# Reading an antibody interface on a pyrin domain

The surface covered here is a largely polar patch on a pyrin domain-containing protein from Poeciliinae. Helices supply most of it, mixing acidic, basic and aromatic side chains, and short loops supply the rest. The binder is an antibody Fv. Nothing here is measured in an experiment: all structures and binding effects are computed predictions.

Target sequence: VGISGEEGREELLLDSLEQLNRDEFQTFKWYLQQHELEGHRSIPTSYLEQAERTKTVSKMIENYTEDVAVTVAVTILKKQQRNDLAQKLSNAHPGDYAIT

Starting Fv: VH: DVQLQESGPSLVKPSQTLSLTCSVTGDSVSSDDWSWIRKFPGNRLEYMGYVNYRGSTYYNPSLKSRISITRDTSKNQYYLDLNSVTTEDTATYYCANGNLEYWGQGTLVTVSA VL: DIVLTQSPATLSVTPGNSVSLSCRASQSVPMFLHWYQQKSHESPRLLIKYTSKSASGIPSRFSGSGSGTDFTLSINSVETEDFGMYFCQQSTISPYTFGGGTKLEIK

The predicted pose of the binder on its target:
């Protein structure tokens, strides 16, 4: 069962990150600062260095906007082979996660 | 300082459920992530899964839904249940915190008829 | 799963000499690589996290390095208390996996 609506995207992202343990969250942030997406700047390392999960979500949304931020999160979770979380997130926010 | 200690049976019969307890002192179970790891004969280590600070779980796919990890914050304990064991589950079982910095002493569990 | 291959399987060394232990990952992906020591009848002890960051209380003679798929644990001037097993572990890709270990023994 998914969440809909604008406020739901922040909650979906936060819920996904809160299911990670601490090491997985550090790995997520590492992939996030490395992430390149055409038409968007990468998030500066200094914004993420000491960021908790809530601040990380805020920075993703500021940098990418809500829908793109969800797509980025799904991509990173797949890179970590947390396909369980990637699938859960993509089911709750349908979009085009399979373009390559 | 944080200390972890495994407890439970040392001998389990095939097809039964292996149930272990990890008792945590020096920190609250609710403030960290908590893992189970096992070491097979021959020094092979396997990460089994975790329950995180929010109570969310992750399980190694190799355990095929046989595994359950739960916690009880009022007792400051967390638990491993491994269903339908076979002799291949004979191992030393360790509890550890999320970044694997603090480990219990380990408990040998033998699965034998 | 990412396979971590440690070499050599056994390394004999005279105390005072320096050694390097190798961990090679099966995939060329960025990874968070950690090192553990396990002595006989003891639990694993975290030595190095995130490739090169020493864990709390770890002597400075232990250091880690590497990138890509190749990682090294270095022990400068091995002491008698250093003998035992050494394992690498990755946390980049779930499930976390461990190497097969290197036994460090007295020559």

Binder residues carry H: for the heavy chain or L: for the light chain, and residues without a prefix belong to the target. Numbering runs sequentially along each chain and follows no antibody scheme. Each round makes one or more swaps in the incumbent, the best design so far, and is judged against it.

## Round 1

What happens when H:G98R puts an arginine into CDR-H3?

The swap is expected to hurt badly. The glycine only grazes N21 and D23, and with arginine the Fv has no reliable modelled placement. A positive charge near D23 might look attractive, but glycine takes almost no space and allows unusual backbone angles, and either property may matter here. The starting design remains the incumbent.

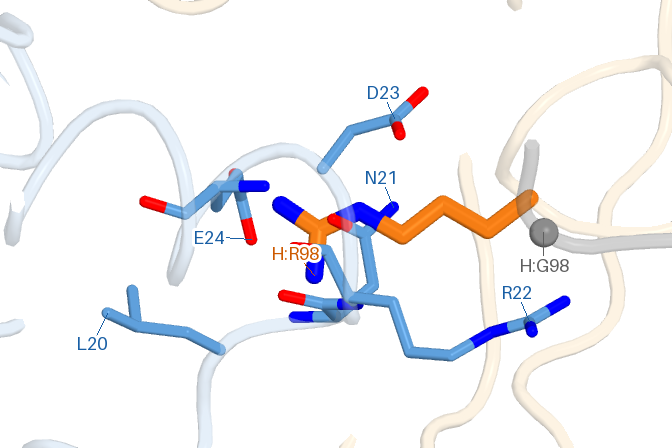
H:G98R laid onto the earlier design's pose near target residues L20 to E24, with the old side chain gray, the new one orange and the target blue. The close-ups each come from a single predicted structure, whose polar contacts are dashed; the description keeps to bonds found in a majority of the models.

## Round 2

How does the design respond to H:Y53S in CDR-H2?

It becomes a poorer predicted binder. The tyrosine rests against the target's R53, while serine makes no lasting contact. An aromatic ring offers a broad face to an arginine side chain, and serine is probably too short to replace it. The tyrosine stays.

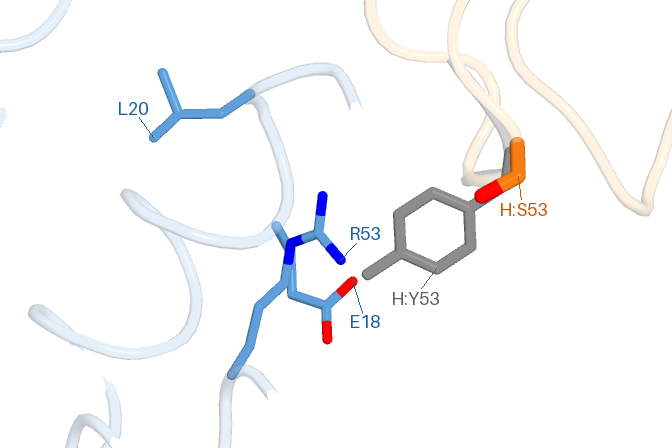
H:Y53S with target residues E18, L20 and R53.

## Round 3

What is the effect of H:N99T in CDR-H3?

This swap is expected to help. The asparagine merely brushes D23, whereas threonine packs against R22. Its branched side chain carries a methyl group that may suit the hydrocarbon stretch of the arginine. The variant becomes the incumbent, and H:T99 carries forward.

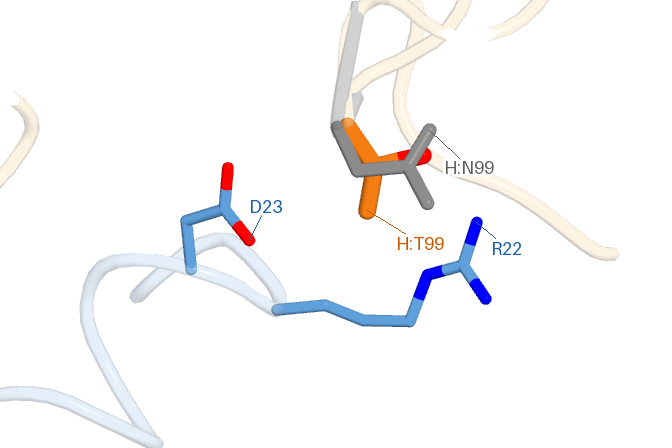
H:N99T with target residues R22 and D23.

## Round 4

How does H:G98H, a histidine in CDR-H3, compare with the incumbent?

The result is a much poorer predicted binder. In place of glycine's faint contact with N21 and D23, histidine packs on R22, and the backbone of H:S31 gains a hydrogen bond to that same arginine. Meanwhile, the incumbent's salt bridge from L:K49 to D23 disappears.

New contacts do not guarantee a better design. With both arginine and histidine faring badly, the likely lesson is that this position tolerates little bulk. Glycine is retained.

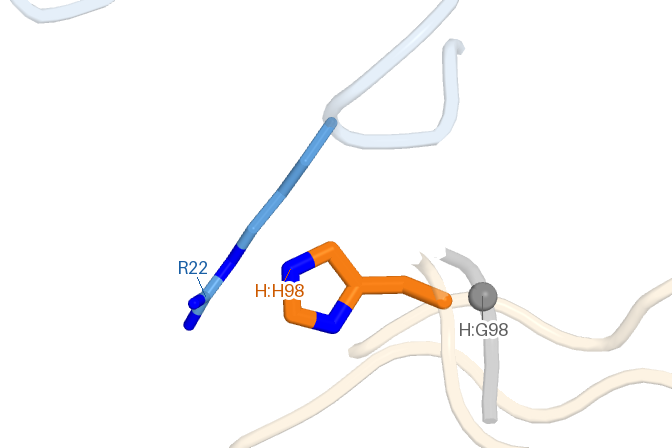
H:G98H with target residue R22.

## Round 5

What follows from combining H:T99N in CDR-H3, L:M31K in CDR-L1 and L:T92K in CDR-L3?

Together they are expected to hurt severely, and no dependable pose emerges. In the incumbent, H:T99 packs on R22, L:M31 on W30 and L:T92 on Y31. The first swap undoes the gain of round 3, and the others put charged lysines beside aromatic residues that had neutral partners. Lysine can pair with aromatic rings, but its charge is costly to shield from water. The blame cannot be divided among the three, and none is kept.

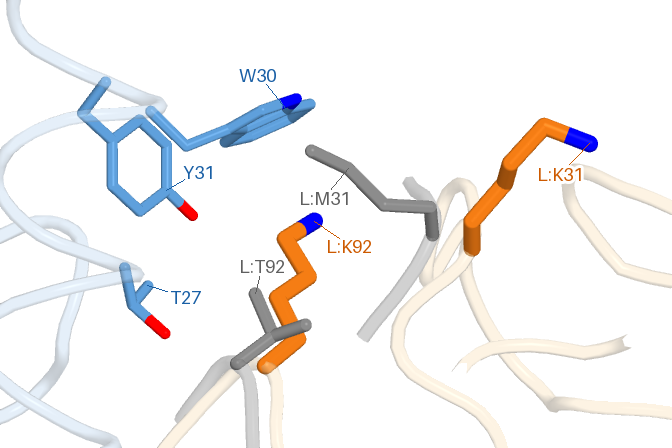
L:T92K and L:M31K with target residues T27, W30 and Y31.

## Round 6

Where does the design stand after H:Y58E in CDR-H2, with L:S91E and L:Y96W in CDR-L3?

It is a far poorer predicted binder, with no convincing placement on the target. Beforehand, H:Y58 packs on R82, the backbone of L:S91 hydrogen-bonds to T27, and L:Y96 bonds to N21 while lying against E24. Glutamate at L:91 would bring negative charge near D23 and E24, and glutamate at H:58 gives up an aromatic face. Either could contribute, but this round isolates no single swap. The incumbent holds.

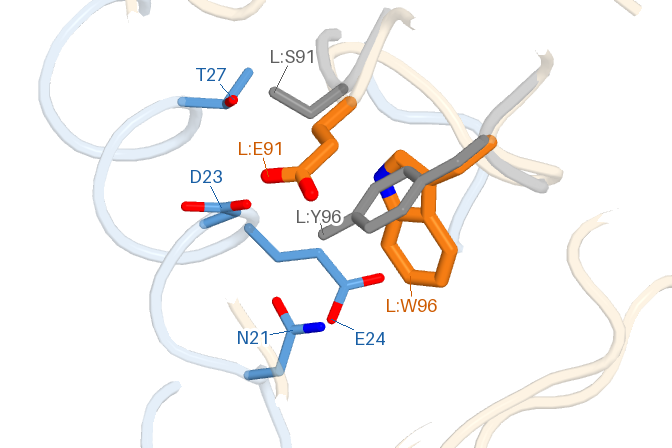
L:Y96W and L:S91E laid onto the earlier design's pose, with target residues N21, D23, E24 and T27.

## Round 7

Does H:D33N, an acid-to-amide swap in CDR-H1, make a difference?

It is expected to hurt a great deal. The aspartate packs on N21 and hydrogen-bonds to the backbone of R22, and the asparagine variant cannot be placed with confidence. The two side chains are nearly the same size, which points to chemistry as the cause. A charged carboxylate is a stronger acceptor for a backbone NH than a neutral amide is. Aspartate stays.

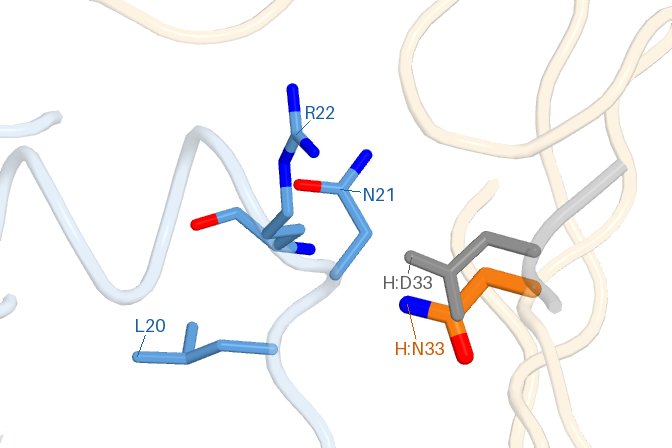
H:D33N with target residues L20, N21 and R22.

## Round 8

What does lengthening an acid in CDR-H1 through H:D32E do?

It yields a poorer predicted binder. Both acids form a salt bridge with R22, but the glutamate variant loses the bridge between L:K49 and D23. The extra methylene may shift how the Fv sits, so matching the charge seems to be only part of the requirement. The swap is dropped.

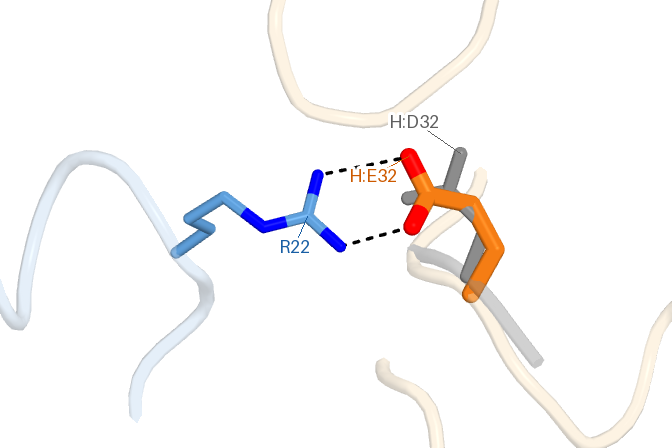
H:D32E with target residue R22.

## Round 9

How does trimming CDR-L1 with L:F32A play out?

Predicted binding is about the same. The phenylalanine lies across Q26, T27 and W30, and alanine keeps no steady hold on any of them. The L:K49 salt bridge to D23 and the L:S91 backbone bond to T27 also vanish.

The contacts do not explain why so much loss costs so little. They do suggest that losing the L:K49 bridge is not the whole story in rounds 4 and 8. With no gain, the incumbent keeps its phenylalanine.

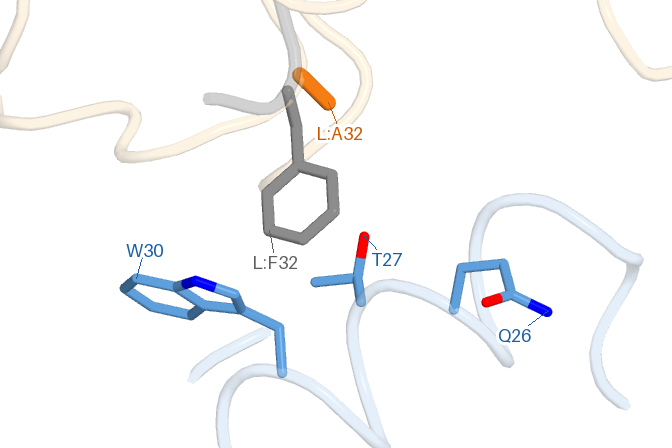
L:F32A with target residues Q26, T27 and W30.

## Round 10

What comes of H:N52I in CDR-H2?

The variant is a much poorer predicted binder. Asparagine hydrogen-bonds to the backbone of E18 and L20, while isoleucine can only pack, which it does on Q19. H:Y50 also loses its bonds to the backbone of Q19 and N21, and H:Y53 comes away from R53.

A new bond from H:S56 to Q19 and new packing of L:S91 on D23 do not compensate. The asparagine appears to hold together a polar network along the target's backbone, and it is retained.

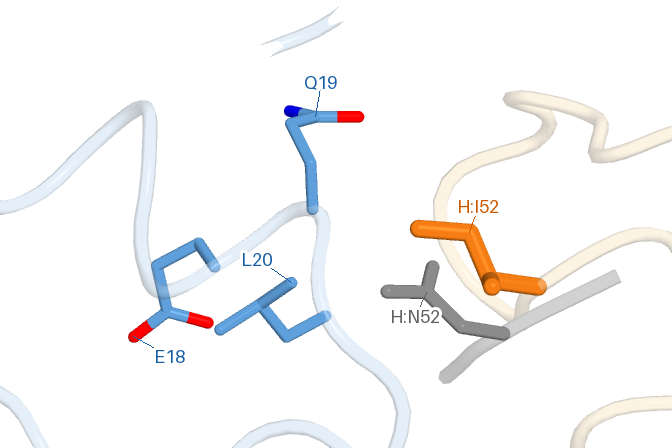
H:N52I with target residues E18, Q19 and L20.

## Round 11

How does the Fv fare with H:Y50Q in CDR-H2?

The swap is expected to hurt heavily, leaving no trustworthy pose. This tyrosine hydrogen-bonds to the backbone of Q19 and N21, packs on N21 and E24, and forms further bonds with E24 and R82. Glutamine can make hydrogen bonds too, but it probably cannot reproduce a rigid ring that holds a hydroxyl among so many partners. The incumbent is unchanged.

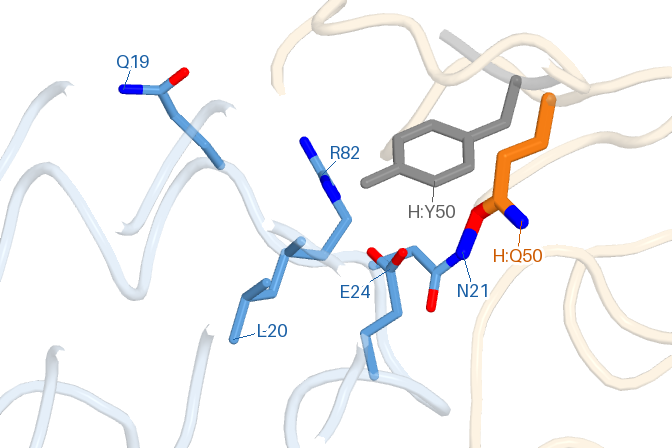
H:Y50Q with target residues Q19, L20, N21, E24 and R82.

## Round 12

What does H:D32L, a leucine in CDR-H1, mean for the design?

A far poorer predicted binder results, and its position on the target is uncertain. Leucine has roughly the shape of aspartate but cannot form its salt bridge with R22. Read alongside round 8, this suggests that charge matters most here and that length matters as well. H:D32 remains.

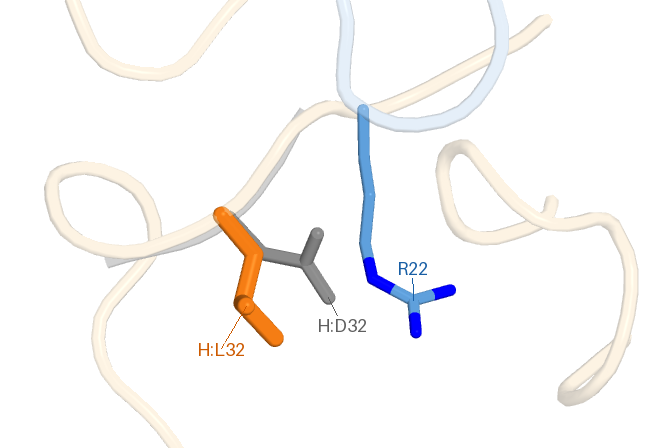
H:D32L with target residue R22.

## Round 13

What is the joint effect of L:K49R in the framework and L:T92A and L:Y96W in CDR-L3?

The combination is expected to help. Arginine preserves the lysine's salt bridge with D23. Alanine trades the threonine's packing on Y31 for glancing contact with T27, Y31 and Q80. Tryptophan gives up the tyrosine's hydrogen bond to N21 but spreads across N21, D23 and E24. Elsewhere, H:Y53 gains a hydrogen bond to R53, and L:F32 slips off Q26.

A broader ring or arginine's forked head could each be useful, though no swap can be credited alone. L:Y96W also appeared in round 6, so it is evidently acceptable in some company. All three swaps enter the new incumbent.

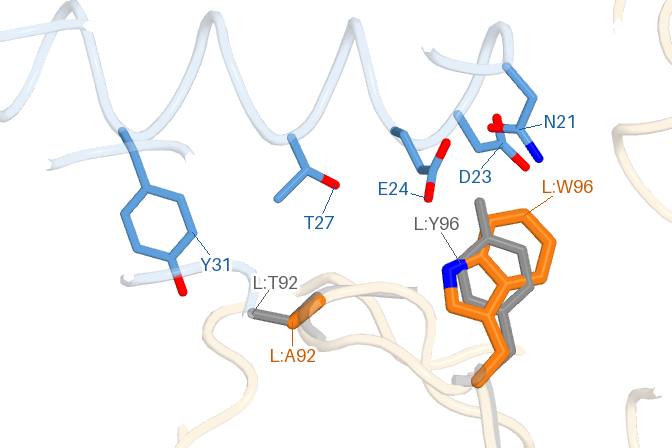
L:Y96W and L:T92A with target residues N21, D23, E24, T27 and Y31.

## Round 14

How do H:D33W in CDR-H1, L:F32Y in CDR-L1 and L:S91R in CDR-L3 perform together?

They are expected to hurt greatly, and the Fv finds no secure pose. In the incumbent, H:D33 engages N21 and the R22 backbone, L:F32 packs on T27 and W30, and the L:S91 backbone bonds to T27. All three side chains grow, so crowding is plausible. Round 7 makes the loss of H:D33 a suspect, although the other swaps may contribute. None carries forward.

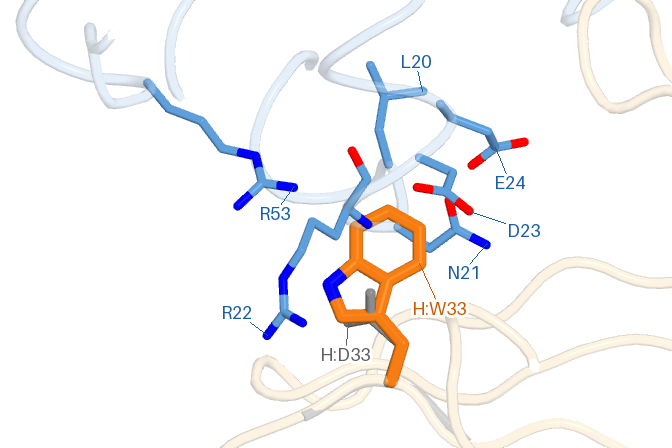
H:D33W laid onto the earlier design's pose, with target residues L20 to E24 and R53.

## Round 15

What does L:Y50D in CDR-L2 do to the design?

It gives a better predicted binder. The tyrosine hydrogen-bonds to D23, whereas aspartate has no persistent contact with the target. The contacts do not account for this gain, since a bond is lost and an acid arrives near an acidic target residue. Removing bulk beside L:R49 might help, but that is conjecture. This variant takes over as the incumbent.

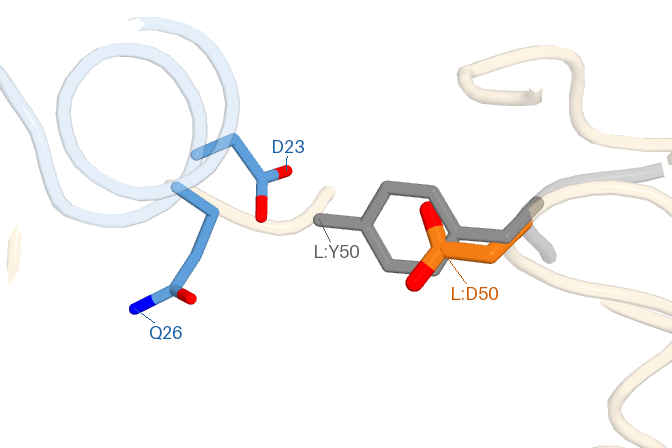
L:Y50D with target residues D23 and Q26.

## Round 16

What is the outcome of L:S91Q in CDR-L3?

This swap is expected to hurt sharply. The serine's backbone bonds to T27, while glutamine instead presses on D23. Nearby, L:S94 loses its hydrogen bond to E24 and its packing on R82, and gains contact with Q81. The longer side chain seems to displace the loop. That would fit the glutamate and arginine variants of rounds 6 and 14, though those carried other swaps. Serine stays.

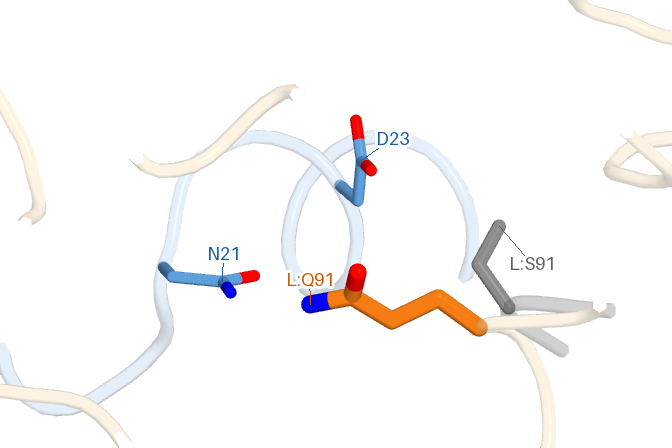
L:S91Q with target residues N21 and D23.

## The resulting design

The best design overall is the incumbent from round 15, carrying H:N99T, L:K49R, L:Y50D, L:T92A and L:Y96W. It is a far better predicted binder than the starting Fv, and its interface is modelled with confidence.

Final Fv: VH: DVQLQESGPSLVKPSQTLSLTCSVTGDSVSSDDWSWIRKFPGNRLEYMGYVNYRGSTYYNPSLKSRISITRDTSKNQYYLDLNSVTTEDTATYYCANGTLEYWGQGTLVTVSA VL: DIVLTQSPATLSVTPGNSVSLSCRASQSVPMFLHWYQQKSHESPRLLIRDTSKSASGIPSRFSGSGSGTDFTLSINSVETEDFGMYFCQQSAISPWTFGGGTKLEIK

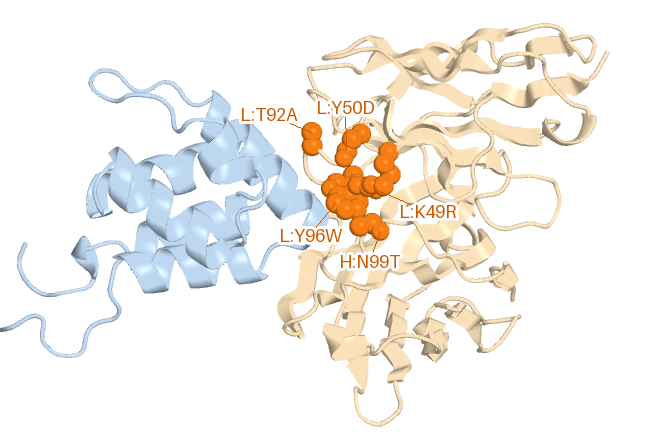
The whole final complex, with the target pale blue, the binder pale orange and the side chains that differ from the start as orange spheres.

## What this target wants

The predictions favor a precise polar fit to the stretch from E18 to E24. Short acids at H:32 and H:33 serve the side chain and backbone of R22, while tyrosine at H:50 and asparagine at H:52 bond to the neighboring backbone. Tyrosine at H:53 suits R53. H:R54 with E18, H:Y58 with R82 and L:S94 with E24 and Q80 add modelled contacts, though none is varied alone.

Around this core, the predictions favor glycine at H:98 and serine at L:91. Threonine is preferred to asparagine at H:99, although its packing on R22 is not evident in the final model. Arginine at L:49 facing D23, alanine at L:92 and tryptophan at L:96 are supported as a set. Aspartate is favored over tyrosine at L:50 for unclear reasons, and the ring of L:F32 appears dispensable.

The changes to avoid, by these predictions, are neutralizing either CDR-H1 acid, lengthening H:D32, stripping the rings from H:Y50 or H:Y53, making H:52 hydrophobic, and adding bulk at H:98 or L:91.